The target is a restriction endonuclease type IV Mrr domain-containing protein, or possibly one domain of it: MTDETNSFQRIGSESNSKVGKNFELNAQKFFKSIGIHLALNLKVPVGVTSEKKDHAFDLGNEQEKIIVECKSHKWTTGGNVPSAKLTVWNEAMYYFLVAPDNFRKIMFVLKDTNEKTTETLAEYYFRRYSHLIPSNVEFWEYNESLDYAQRIR

The starting binder is an antibody Fv: VH: QVQLVQSGAEVKKPGASVKVSCKASGYTFTNYLIHWVRQAPGQRLEWMGWIFLGNKVTRYSQKFQDRVTITRDTSTTTAYMELSSLRSEDTAVYYCALNSIFEVDFSAFIWGQGTMVTVSS VL: DIVMTQSPDSLAVSLGERATINCKSSQSLYRPYIIEVYLAWYQQKPGQPPNLLIYWASKRASGVPDRFSGSGSGTDFTLTISSLQAEDVAVYYCHQSLDDPITFGGGTKVEIK

Modelled complex:
Amino acid sequence: MTDETNSFQRIGSESNSKVGKNFELNAQKFFKSIGIHLALNLKVPVGVTSEKKDHAFDLGNEQEKIIVECKSHKWTTGGNVPSAKLTVWNEAMYYFLVAPDNFRKIMFVLKDTNEKTTETLAEYYFRRYSHLIPSNVEFWEYNESLDYAQRIR
Amino acid sequence: QVQLVQSGAEVKKPGASVKVSCKASGYTFTNYLIHWVRQAPGQRLEWMGWIFLGNKVTRYSQKFQDRVTITRDTSTTTAYMELSSLRSEDTAVYYCALNSIFEVDFSAFIWGQGTMVTVSS
Amino acid sequence: DIVMTQSPDSLAVSLGERATINCKSSQSLYRPYIIEVYLAWYQQKPGQPPNLLIYWASKRASGVPDRFSGSGSGTDFTLTISSLQAEDVAVYYCHQSLDDPITFGGGTKVEIK
């Protein structure tokens, strides 16, 4: 099949799908700069029973056993909690939990600071949802203005 | 273990430039921020800037941004700090220091041995 | 800029006695649920680079004797040397790495009384 490039084709207007794809490419570029080579859309069988189904992680490397989920969410315009968006982070935590334990598991998130509280969205997530984060999941916070990320958990 | 080895002492005249090197021992050179910090005799430590070795992004102290350039060479695992338009008050020990972007320990630095730069007429 | 204020500027303590050094930041160094505090303590002897003692306000660096301890959170921090030894004569600095510019305290010179 010849459609491998359709996911890279530009659509004439910005969309949530386009914003999320650009962030995944930024993550891929960042990890490459530190010697970690990741492919887009790595499928890994997951499940809580003997029946496993593929889940497509945003980035990964099958040989090195690395899987990455990318979240480019921000605080809402008024500086309020984007609650619906953070349920997507909880979904990612569940997929990491049920993914094989031999994978290195990375949550790559945009650094977005609340102007009122100075708390980043990731810091809020830790404060509110730390009980849902598997102990073997790393969090990396990407500074968009400086084009680098740092591990924060 | 990562170690930092700096170039030797320098004596310069006012108006000259100095370039101090900082060689990191380690195979994963690109995983670090390298900071440059100076200490004039009897003074507190003063941060000058940092470079991320992975993609060479830099950040400079506002005090030094017009005179300092921080660079790196991945092939020799070496970072450089160049300070131009030297004045007598630039006489100090210049340190490189690093921290890793992979560890959550943002407050811990590993320091080079220091490079004495003397600026005298 | 985050201002780091150390007290006292100098301290004379008898061998075997407790030394206490204080550091105050102009704003909180706390980032919840990630790292408690972006505060470190360094020891510096003449002609040597700073040497890490304490990171995350209270965590002892590898190889540092257990007579060194750090405490505090938010804006108020303390380095304690529980039983001063001759080799502990040095200048001690606190250091914040939360925000640029990275800043240091003015130092505390510890001497034997």
């Amino acid at each position: 099949m010849t459609d491998e490039t359709n996911s890279f084709q530009r659509i004439g207007s910005e969309s949530n799908s386009k914003v999320g794809k650009n962030f995944e490419l930024n993550a891929q570029k960042f990890f490459k700069s530190i010697g970690i080579h990741l492919a887009l859309n790595l499928k890994v069988p997951v499940g809580v029973t003997s029946e496993k189904k593929d889940h497509a992680f945003d980035l990964g490397n099958e040989q090195e056993k690395i899987i990455v989920e990318c979240k480019s969410h921000k605080w809402t315009t008024g500086g309020n909690v984007p609650s619906a968006k953070l349920t997507v982070w909880n979904e990612a935590m569940y997929y990491f939990l049920v993914a094989p334990d031999n994978f290195r598991k990375i949550m790559f998130v945009l650094k977005d600071t609340n102007e009122k509280t100075t708390e980043t969205l990731a810091e809020y997530y830790f404060r509110r949802y730390s009980h849902l984060i598997p102990s073997n999941v790393e969090f990396w916070e990407y500074n968009e203005s400086l084009d680098y990320a740092q591990r924060i958990r | 273990q990562v170690q930092l080895v700096q170039s030797g002492a320098e004596v310069k005249k006012p108006g000259a430039s100095v370039k101090v090197s900082c060689k990191a021992s380690g195979y994963t050179f690109t995983n670090y921020l390298i900071h440059w910090v100076r200490q004039a005799p009897g003074q507190r430590l003063e941060w000058m800037g940092w470079i991320f070795l992975g993609n060479k992004v830099t950040r400079y102290s506002q005090k030094f941004q017009d005179r300092v350039t921080i660079t790196r060479d991945t092939s020799t695992t070496t970072a450089y700090m160049e300070l131009s338009s030297l004045r007598s008050e630039d006489t100090a020990v210049y340190y490189c220091a690093l921290n890793s972007i992979f560890e959550v320990d943002f407050s811990a630095f590993i320091w080079g041995q220091g490079t004495m730069v003397t600026v005298s007429s | 800029d985050i201002v780091m204020t150390q007290s006292p500027d100098s301290l004379a303590v008898s061998l075997g006695e407790r030394a206490t050094i204080n550091c105050k930041s102009s704003q909180s160094l706390y980032r919840p649920y990630i790292i408690e505090v972006y505060l470190a303590w360094y020891q510096q002897k003449p002609g040597q680079p700073p040497n890490l003692l304490i990171y995350w306000a209270s965590k002892r660096a590898s190889g540092v004797p257990d007579r060194f301890s750090g405490s505090g959170s938010g804006t108020d921090f303390t380095l304690t040397i529980s039983s001063l030894q001759a080799e502990d004569v040095a200048v001690y600095y606190c250091h914040q790495s939360l925000d640029d510019p990275i800043t240091f305290g003015g130092g505390t010179k510890v001497e034997i009384k």

The site combines helix residues (Phe30, Ser33, Ile34, Glu123, Phe126, Leu146), strand residues (Arg104, Trp140, Asp147 through Arg153) and the loop residues Gly35 and Ile36. Binder residues carry a VH or VL label, and unlabelled ones belong to the target. Numbering is sequential along each chain and follows no antibody scheme. All structures and binding effects described here are computed, and none has been measured.

The first variant puts alanine in place of VH Phe106 in CDR-H3 and tryptophan in place of VL Tyr33 in CDR-L1. The starting design has no reliable placement on the target, so neither residue has known contacts. The prediction is that the pair weakens binding. The variant cannot be placed either, which leaves the result unexplained, and the start remains the parent sequence.

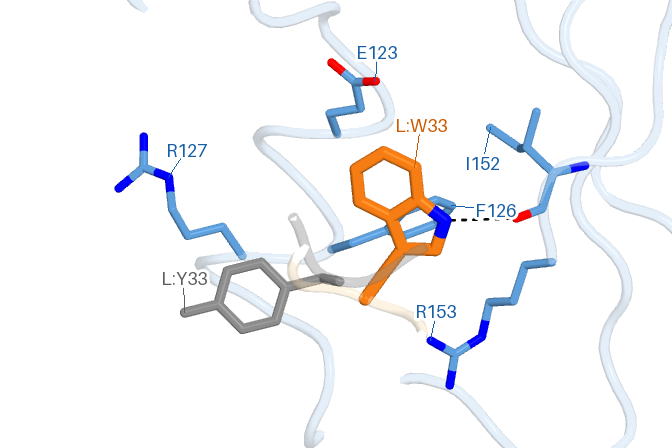
Tryptophan in place of VL Tyr33 is shown with Glu123, Phe126 and Ile152, with the old side chain gray, the new one orange and target residues blue. Only one of the repeated predictions is pictured each time, with dashes for its possible hydrogen bonds; the discussion ignores those that don't recur across predictions.

Next come valine in place of VH Ile101 in CDR-H3 and threonine in place of VL Lys59 in CDR-L2, again with no contacts to go on. This variant is predicted to bind more loosely. Its position is still uncertain, so neither the shorter hydrophobic side chain nor the lost charge can be blamed. Both edits are dropped.

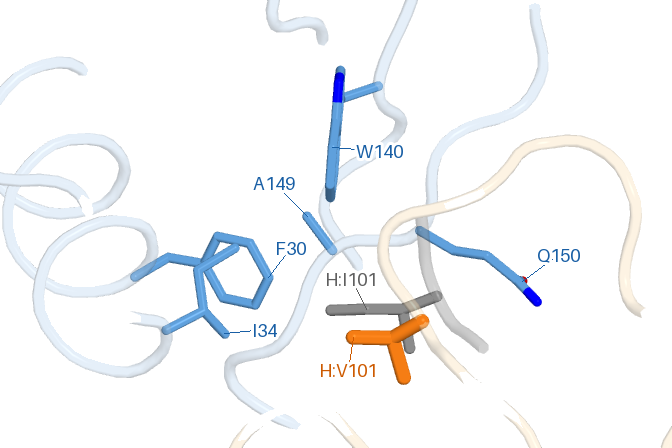
Valine in place of VH Ile101 is shown with the target's Phe30, Ile34 and Trp140.

The binder is then changed by alanine in place of VH Asn31 in CDR-H1 and asparagine in place of VH Asp105 in CDR-H3, neither with a defined partner. What follows is a large predicted enhancement, and the Fv now takes a definite pose. VH Ala31 rests against Ile34, while VH Asn105 makes no lasting contact. A methyl group plausibly suits Ile34 better than a polar amide, and removing a charge may alter CDR-H3, but the effects cannot be separated. This becomes the parent sequence.

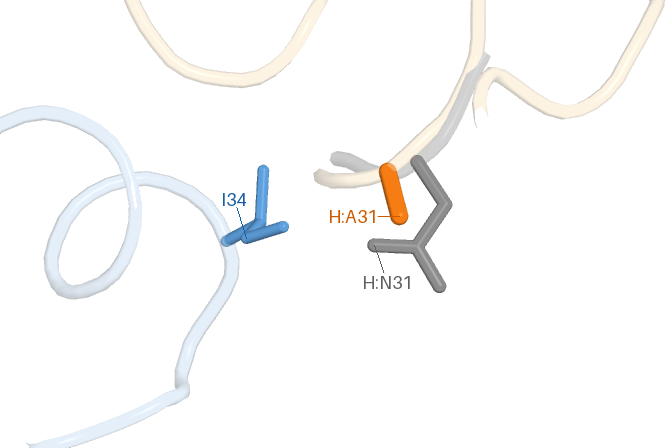
Alanine in place of VH Asn31 is shown with the target's Ile34.

Glycine in place of VH Phe52 removes a CDR-H2 ring that lies against Phe30, Ile34 and Tyr148. If this edit goes ahead, the parent sequence is expected to be by far the better binder. The variant loses its defined pose and is discarded. Glycine probably leaves a gap over the hydrophobic patch where helix and strand meet.

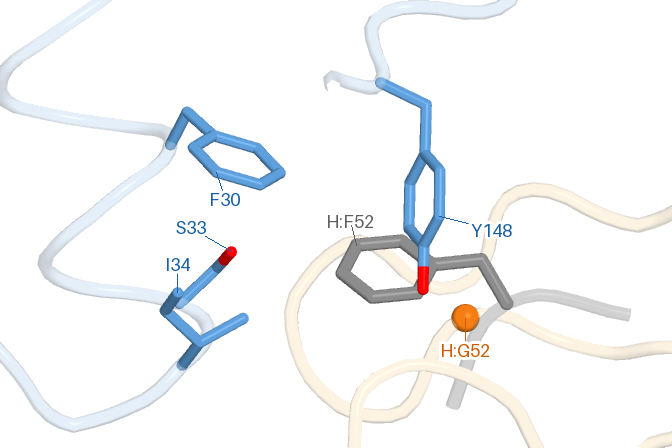
Glycine in place of VH Phe52 is shown with the target's Phe30, Ile34 and Tyr148.

Glutamine in place of VH Phe102 changes a CDR-H3 residue that contacts Ile34 and Trp140. As a result, predicted affinity is gained, and the edit joins the parent sequence. Glutamine gives up Ile34, stays against Trp140 and hydrogen bonds to Arg104. It likely suits this border between nonpolar and charged surface, since its methylenes can pack while its amide accepts a bond from arginine.

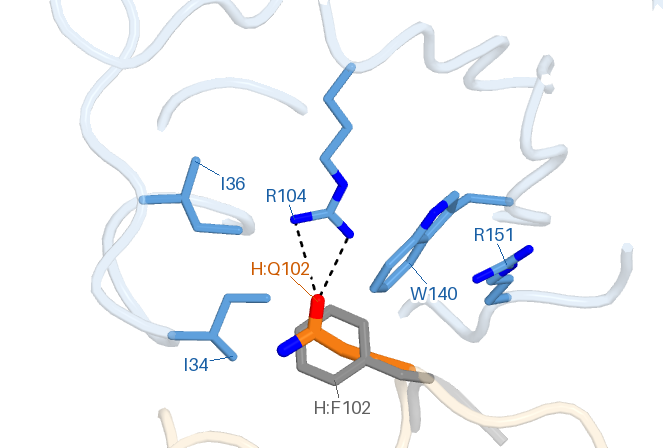
Glutamine in place of VH Phe102 is shown with the target's Ile34, Arg104 and Trp140.

Leucine in place of VL Arg31 replaces the CDR-L1 residue that forms a salt bridge with Glu123. The expectation is that this greatly weakens binding. No dependable pose remains, and arginine stays. Leucine cannot pair with a carboxylate, which suggests that the salt bridge helps fix VL on the target.

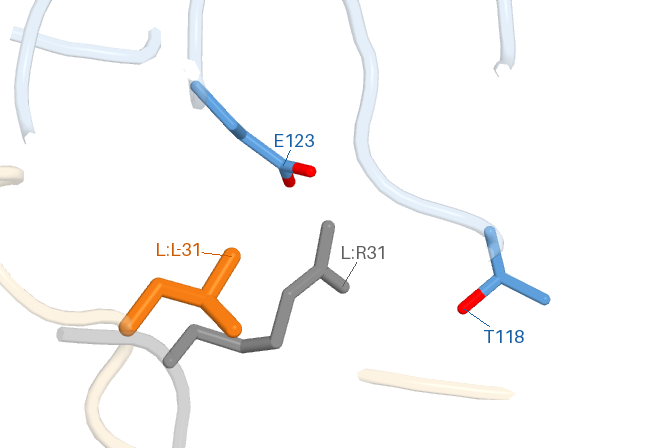
Leucine in place of VL Arg31 is shown with the target's Thr118 and Glu123.

Arginine in place of VH Gly54 adds a long, charged side chain where CDR-H2 only grazes Ser33. The variant is modelled as binding far more loosely and is set aside. It has no trustworthy pose from which to read a cause. There may be too little room beside the helix, or the turn may need backbone angles that favor glycine.

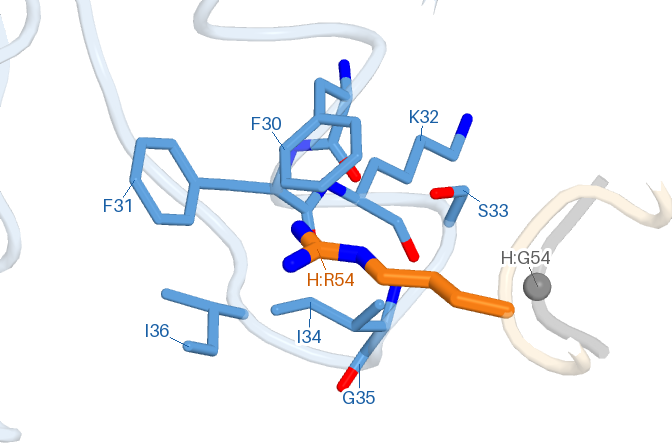
Arginine in place of VH Gly54 is overlaid on the parent's pose, with target residues Phe30 through Ile36.

Another variant has isoleucine in place of VH Thr30, a CDR-H1 residue that brushes Ser33, Ile34 and Gly35, and tyrosine in place of VH Phe52, which covers Phe30, Ile34 and Tyr148. The computed consequence is impaired binding, so neither is kept. VH Ile30 sits against Ile34, and VH Tyr52 retains the ring's contacts and hydrogen bonds to Ser33, but VH Ile101 loses its contact with Ile34. The added bulk may shift the helix away from CDR-H3, though either edit could be responsible.

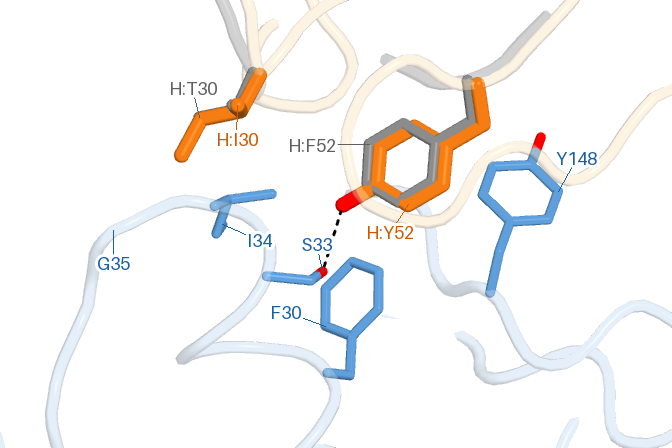
Tyrosine in place of VH Phe52 and isoleucine in place of VH Thr30 are shown with the target's Phe30, Ser33, Ile34 and Tyr148.

Tyrosine in place of VL Ile34 alters a CDR-L1 residue nestled against Glu123, Phe126 and Ile152. With this edit, the parent sequence is predicted to be roughly matched, and it stays as it is. Tyrosine only skims Ile152, while VL Arg31 gains a hydrogen bond to the Thr118 backbone. That bond may offset the lost packing, or the packing may matter little.

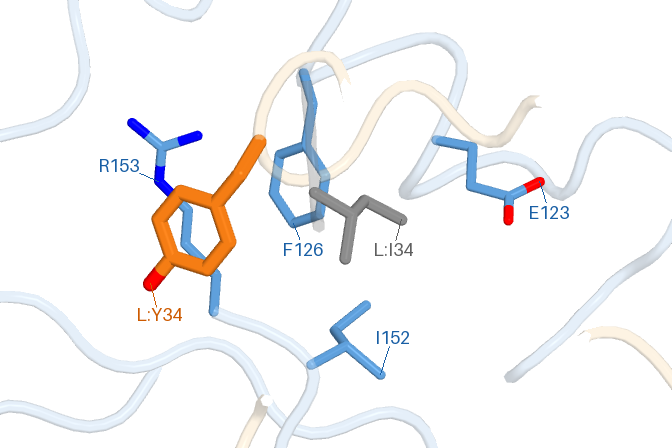
Tyrosine in place of VL Ile34 is shown with the target's Glu123, Phe126 and Ile152.

Valine in place of the same VL Ile34 is paired with alanine in place of VH Val57, a CDR-H2 residue touching Leu146. Predicted affinity is neither clearly gained nor lost, and the pair is not retained. VL Val34 still reaches Phe126 and Ile152, while VH Ala57 only brushes Leu146 and Tyr148. Both positions appear to tolerate trimming.

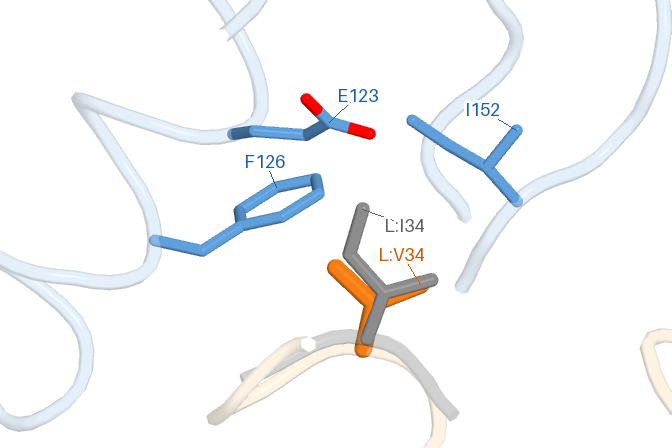
Valine in place of VL Ile34 is shown with the target's Glu123, Phe126 and Ile152.

Phenylalanine in place of VH Ile101 enlarges a side chain that sits among Phe30, Ile34, Trp140 and Tyr148, on a residue whose backbone hydrogen bonds to that of Arg151. The prediction is that this sharply weakens binding. The variant cannot be placed reliably, and isoleucine stays. A rigid ring probably overfills the pocket and may pull the backbone pairing apart.

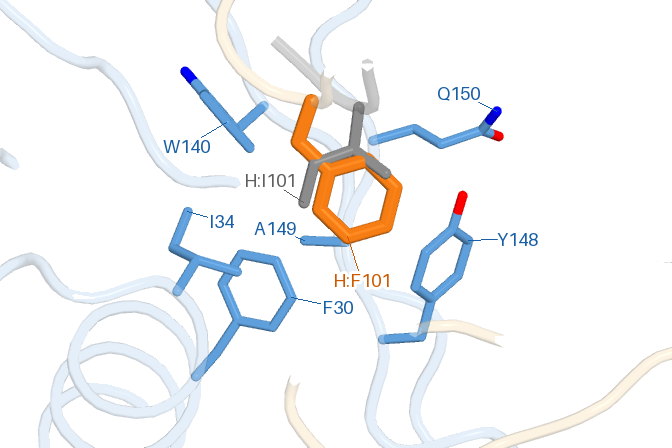
Phenylalanine in place of VH Ile101 is shown with the target's Phe30, Ile34, Trp140 and Tyr148.

The next variant has glycine in place of VH Lys56, a CDR-H2 residue with no persistent contact, and serine in place of VL Tyr33, which leans on Phe126 and Arg127. It is predicted to bind more tightly and becomes the parent sequence. VL Ser33 contacts Phe126 and Ile152, hydrogen bonds to the Ile152 backbone and bonds through its own backbone to Arg153. VL Pro32 now meets Glu123, while VL Ile34 leaves Phe126. The small serine may let CDR-L1 settle against the strand. VH Gly56 has no stable contact but could contribute through loop shape.

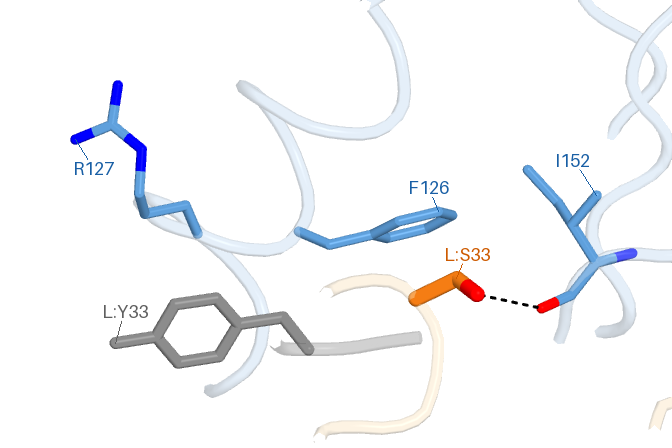
Serine in place of VL Tyr33 is shown with the target's Phe126, Arg127 and Ile152.

The binder is next changed by leucine in place of VH Phe52, the ring over Phe30, Ile34 and Tyr148. Enhanced binding follows in the model, and the edit is carried forward. Leucine keeps the same partners, VH Thr30 gains a hydrogen bond to the Ile34 backbone, and VH Val57 eases off Leu146. Read alongside glycine and tyrosine, this suggests that the patch needs hydrophobic cover, with a compact side chain letting the neighboring loop fit better.

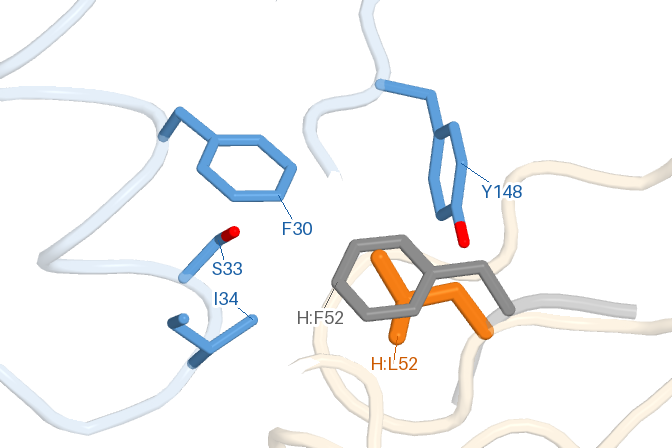
Leucine in place of VH Phe52 is shown with the target's Phe30, Ile34 and Tyr148.

Glutamate in place of VL Tyr38 puts a charge at a CDR-L1 position with no regular target partner. If it goes ahead, the parent sequence is expected to be about equalled as a binder. Glutamate finds no partner either, which probably explains the indifference, and the edit is left out.

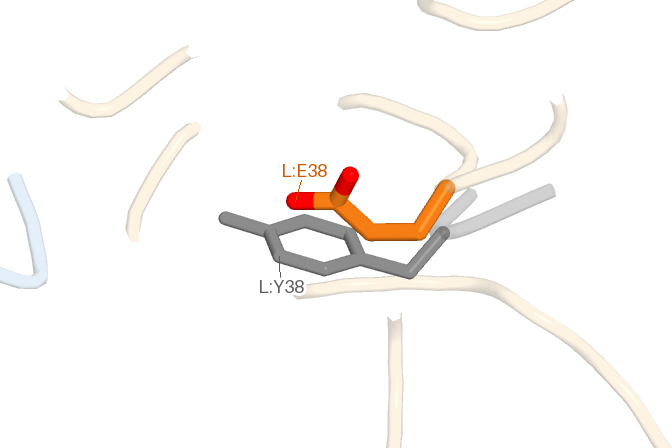
Glutamate in place of VL Tyr38 is shown, with no target residue near enough to draw.

Alanine in place of VH Val57 now comes alone, with the valine only lightly touching Leu146, Asp147 and Tyr148. Computed affinity is essentially neither gained nor lost, so valine stays. Alanine still grazes Leu146 and Asp147. The VH Glu103 backbone gains a hydrogen bond to Gln150, while VH Leu52 loses Tyr148 and VH Arg59 loses Leu146. These shifts may cancel out.

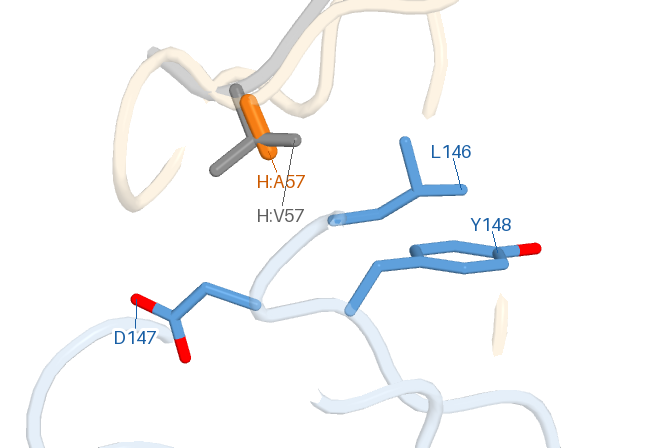
Alanine in place of VH Val57 is shown with the target's Leu146, Asp147 and Tyr148.

Glycine in place of VH Asn99, a CDR-H3 residue with no stable contact, comes with valine in place of VL Pro32, which rests on Glu123. The prediction is that the pair greatly weakens binding, and both edits are dropped. VH Gly99 also lacks a partner, and VL Val32 merely brushes Arg127. Beyond the lost Glu123 contact, either edit could loosen a binding loop, since glycine adds backbone freedom and proline restricts it.

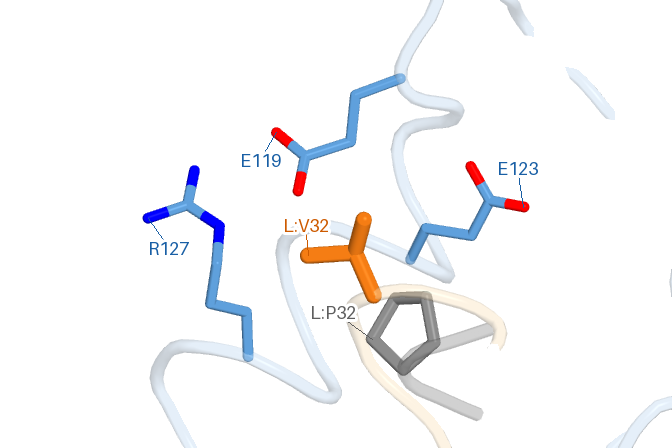
Valine in place of VL Pro32 is shown with the target's Glu119, Glu123 and Arg127.

The best design overall carries VH Ala31, VH Leu52, VH Gly56, VH Gln102, VH Asn105 and VL Ser33. It has a confidently modelled interface and is predicted to bind far better than the start.

Its sequence is: VH: QVQLVQSGAEVKKPGASVKVSCKASGYTFTAYLIHWVRQAPGQRLEWMGWILLGNGVTRYSQKFQDRVTITRDTSTTTAYMELSSLRSEDTAVYYCALNSIQEVNFSAFIWGQGTMVTVSS VL: DIVMTQSPDSLAVSLGERATINCKSSQSLYRPSIIEVYLAWYQQKPGQPPNLLIYWASKRASGVPDRFSGSGSGTDFTLTISSLQAEDVAVYYCHQSLDDPITFGGGTKVEIK

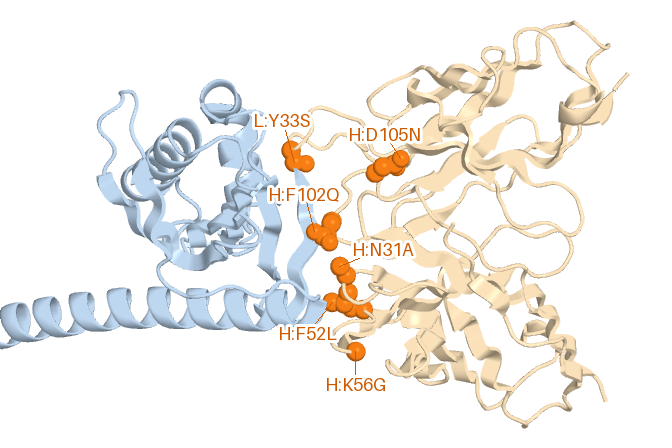
The whole final complex is shown with the target pale blue, the binder pale orange and the side chains that differ from the start as orange spheres.

The predictions favor a binder that covers the hydrophobic patch of Phe30, Ile34, Trp140 and Tyr148 with medium-sized aliphatic side chains, namely VH Ile101 and VH Leu52. Around them, VH Thr30 and VH Ala31 meet Ile34, while VH Leu33 and VH Trp50 meet Tyr148. CDR-H3 follows the target's strand, with backbone bonds to Arg151 and packing from VH Val104 and VH Phe106. At the edges, the predictions favor matched polar groups: an amide at VH 102 for Arg104, a positive charge at VL 31 for Glu123 and, on the evidence of a paired edit, a small hydroxyl side chain at VL 33 for the Ile152 backbone.

They argue against stripping the side chain from VH 52, putting a ring at VH 101, adding a large charged residue at VH 54 or removing the salt bridge of VL Arg31. VH Asn99 and VL Pro32 are best kept until they are tested separately. VH 57, VL 34 and VL 38 accept the replacements tried with little change in predicted binding.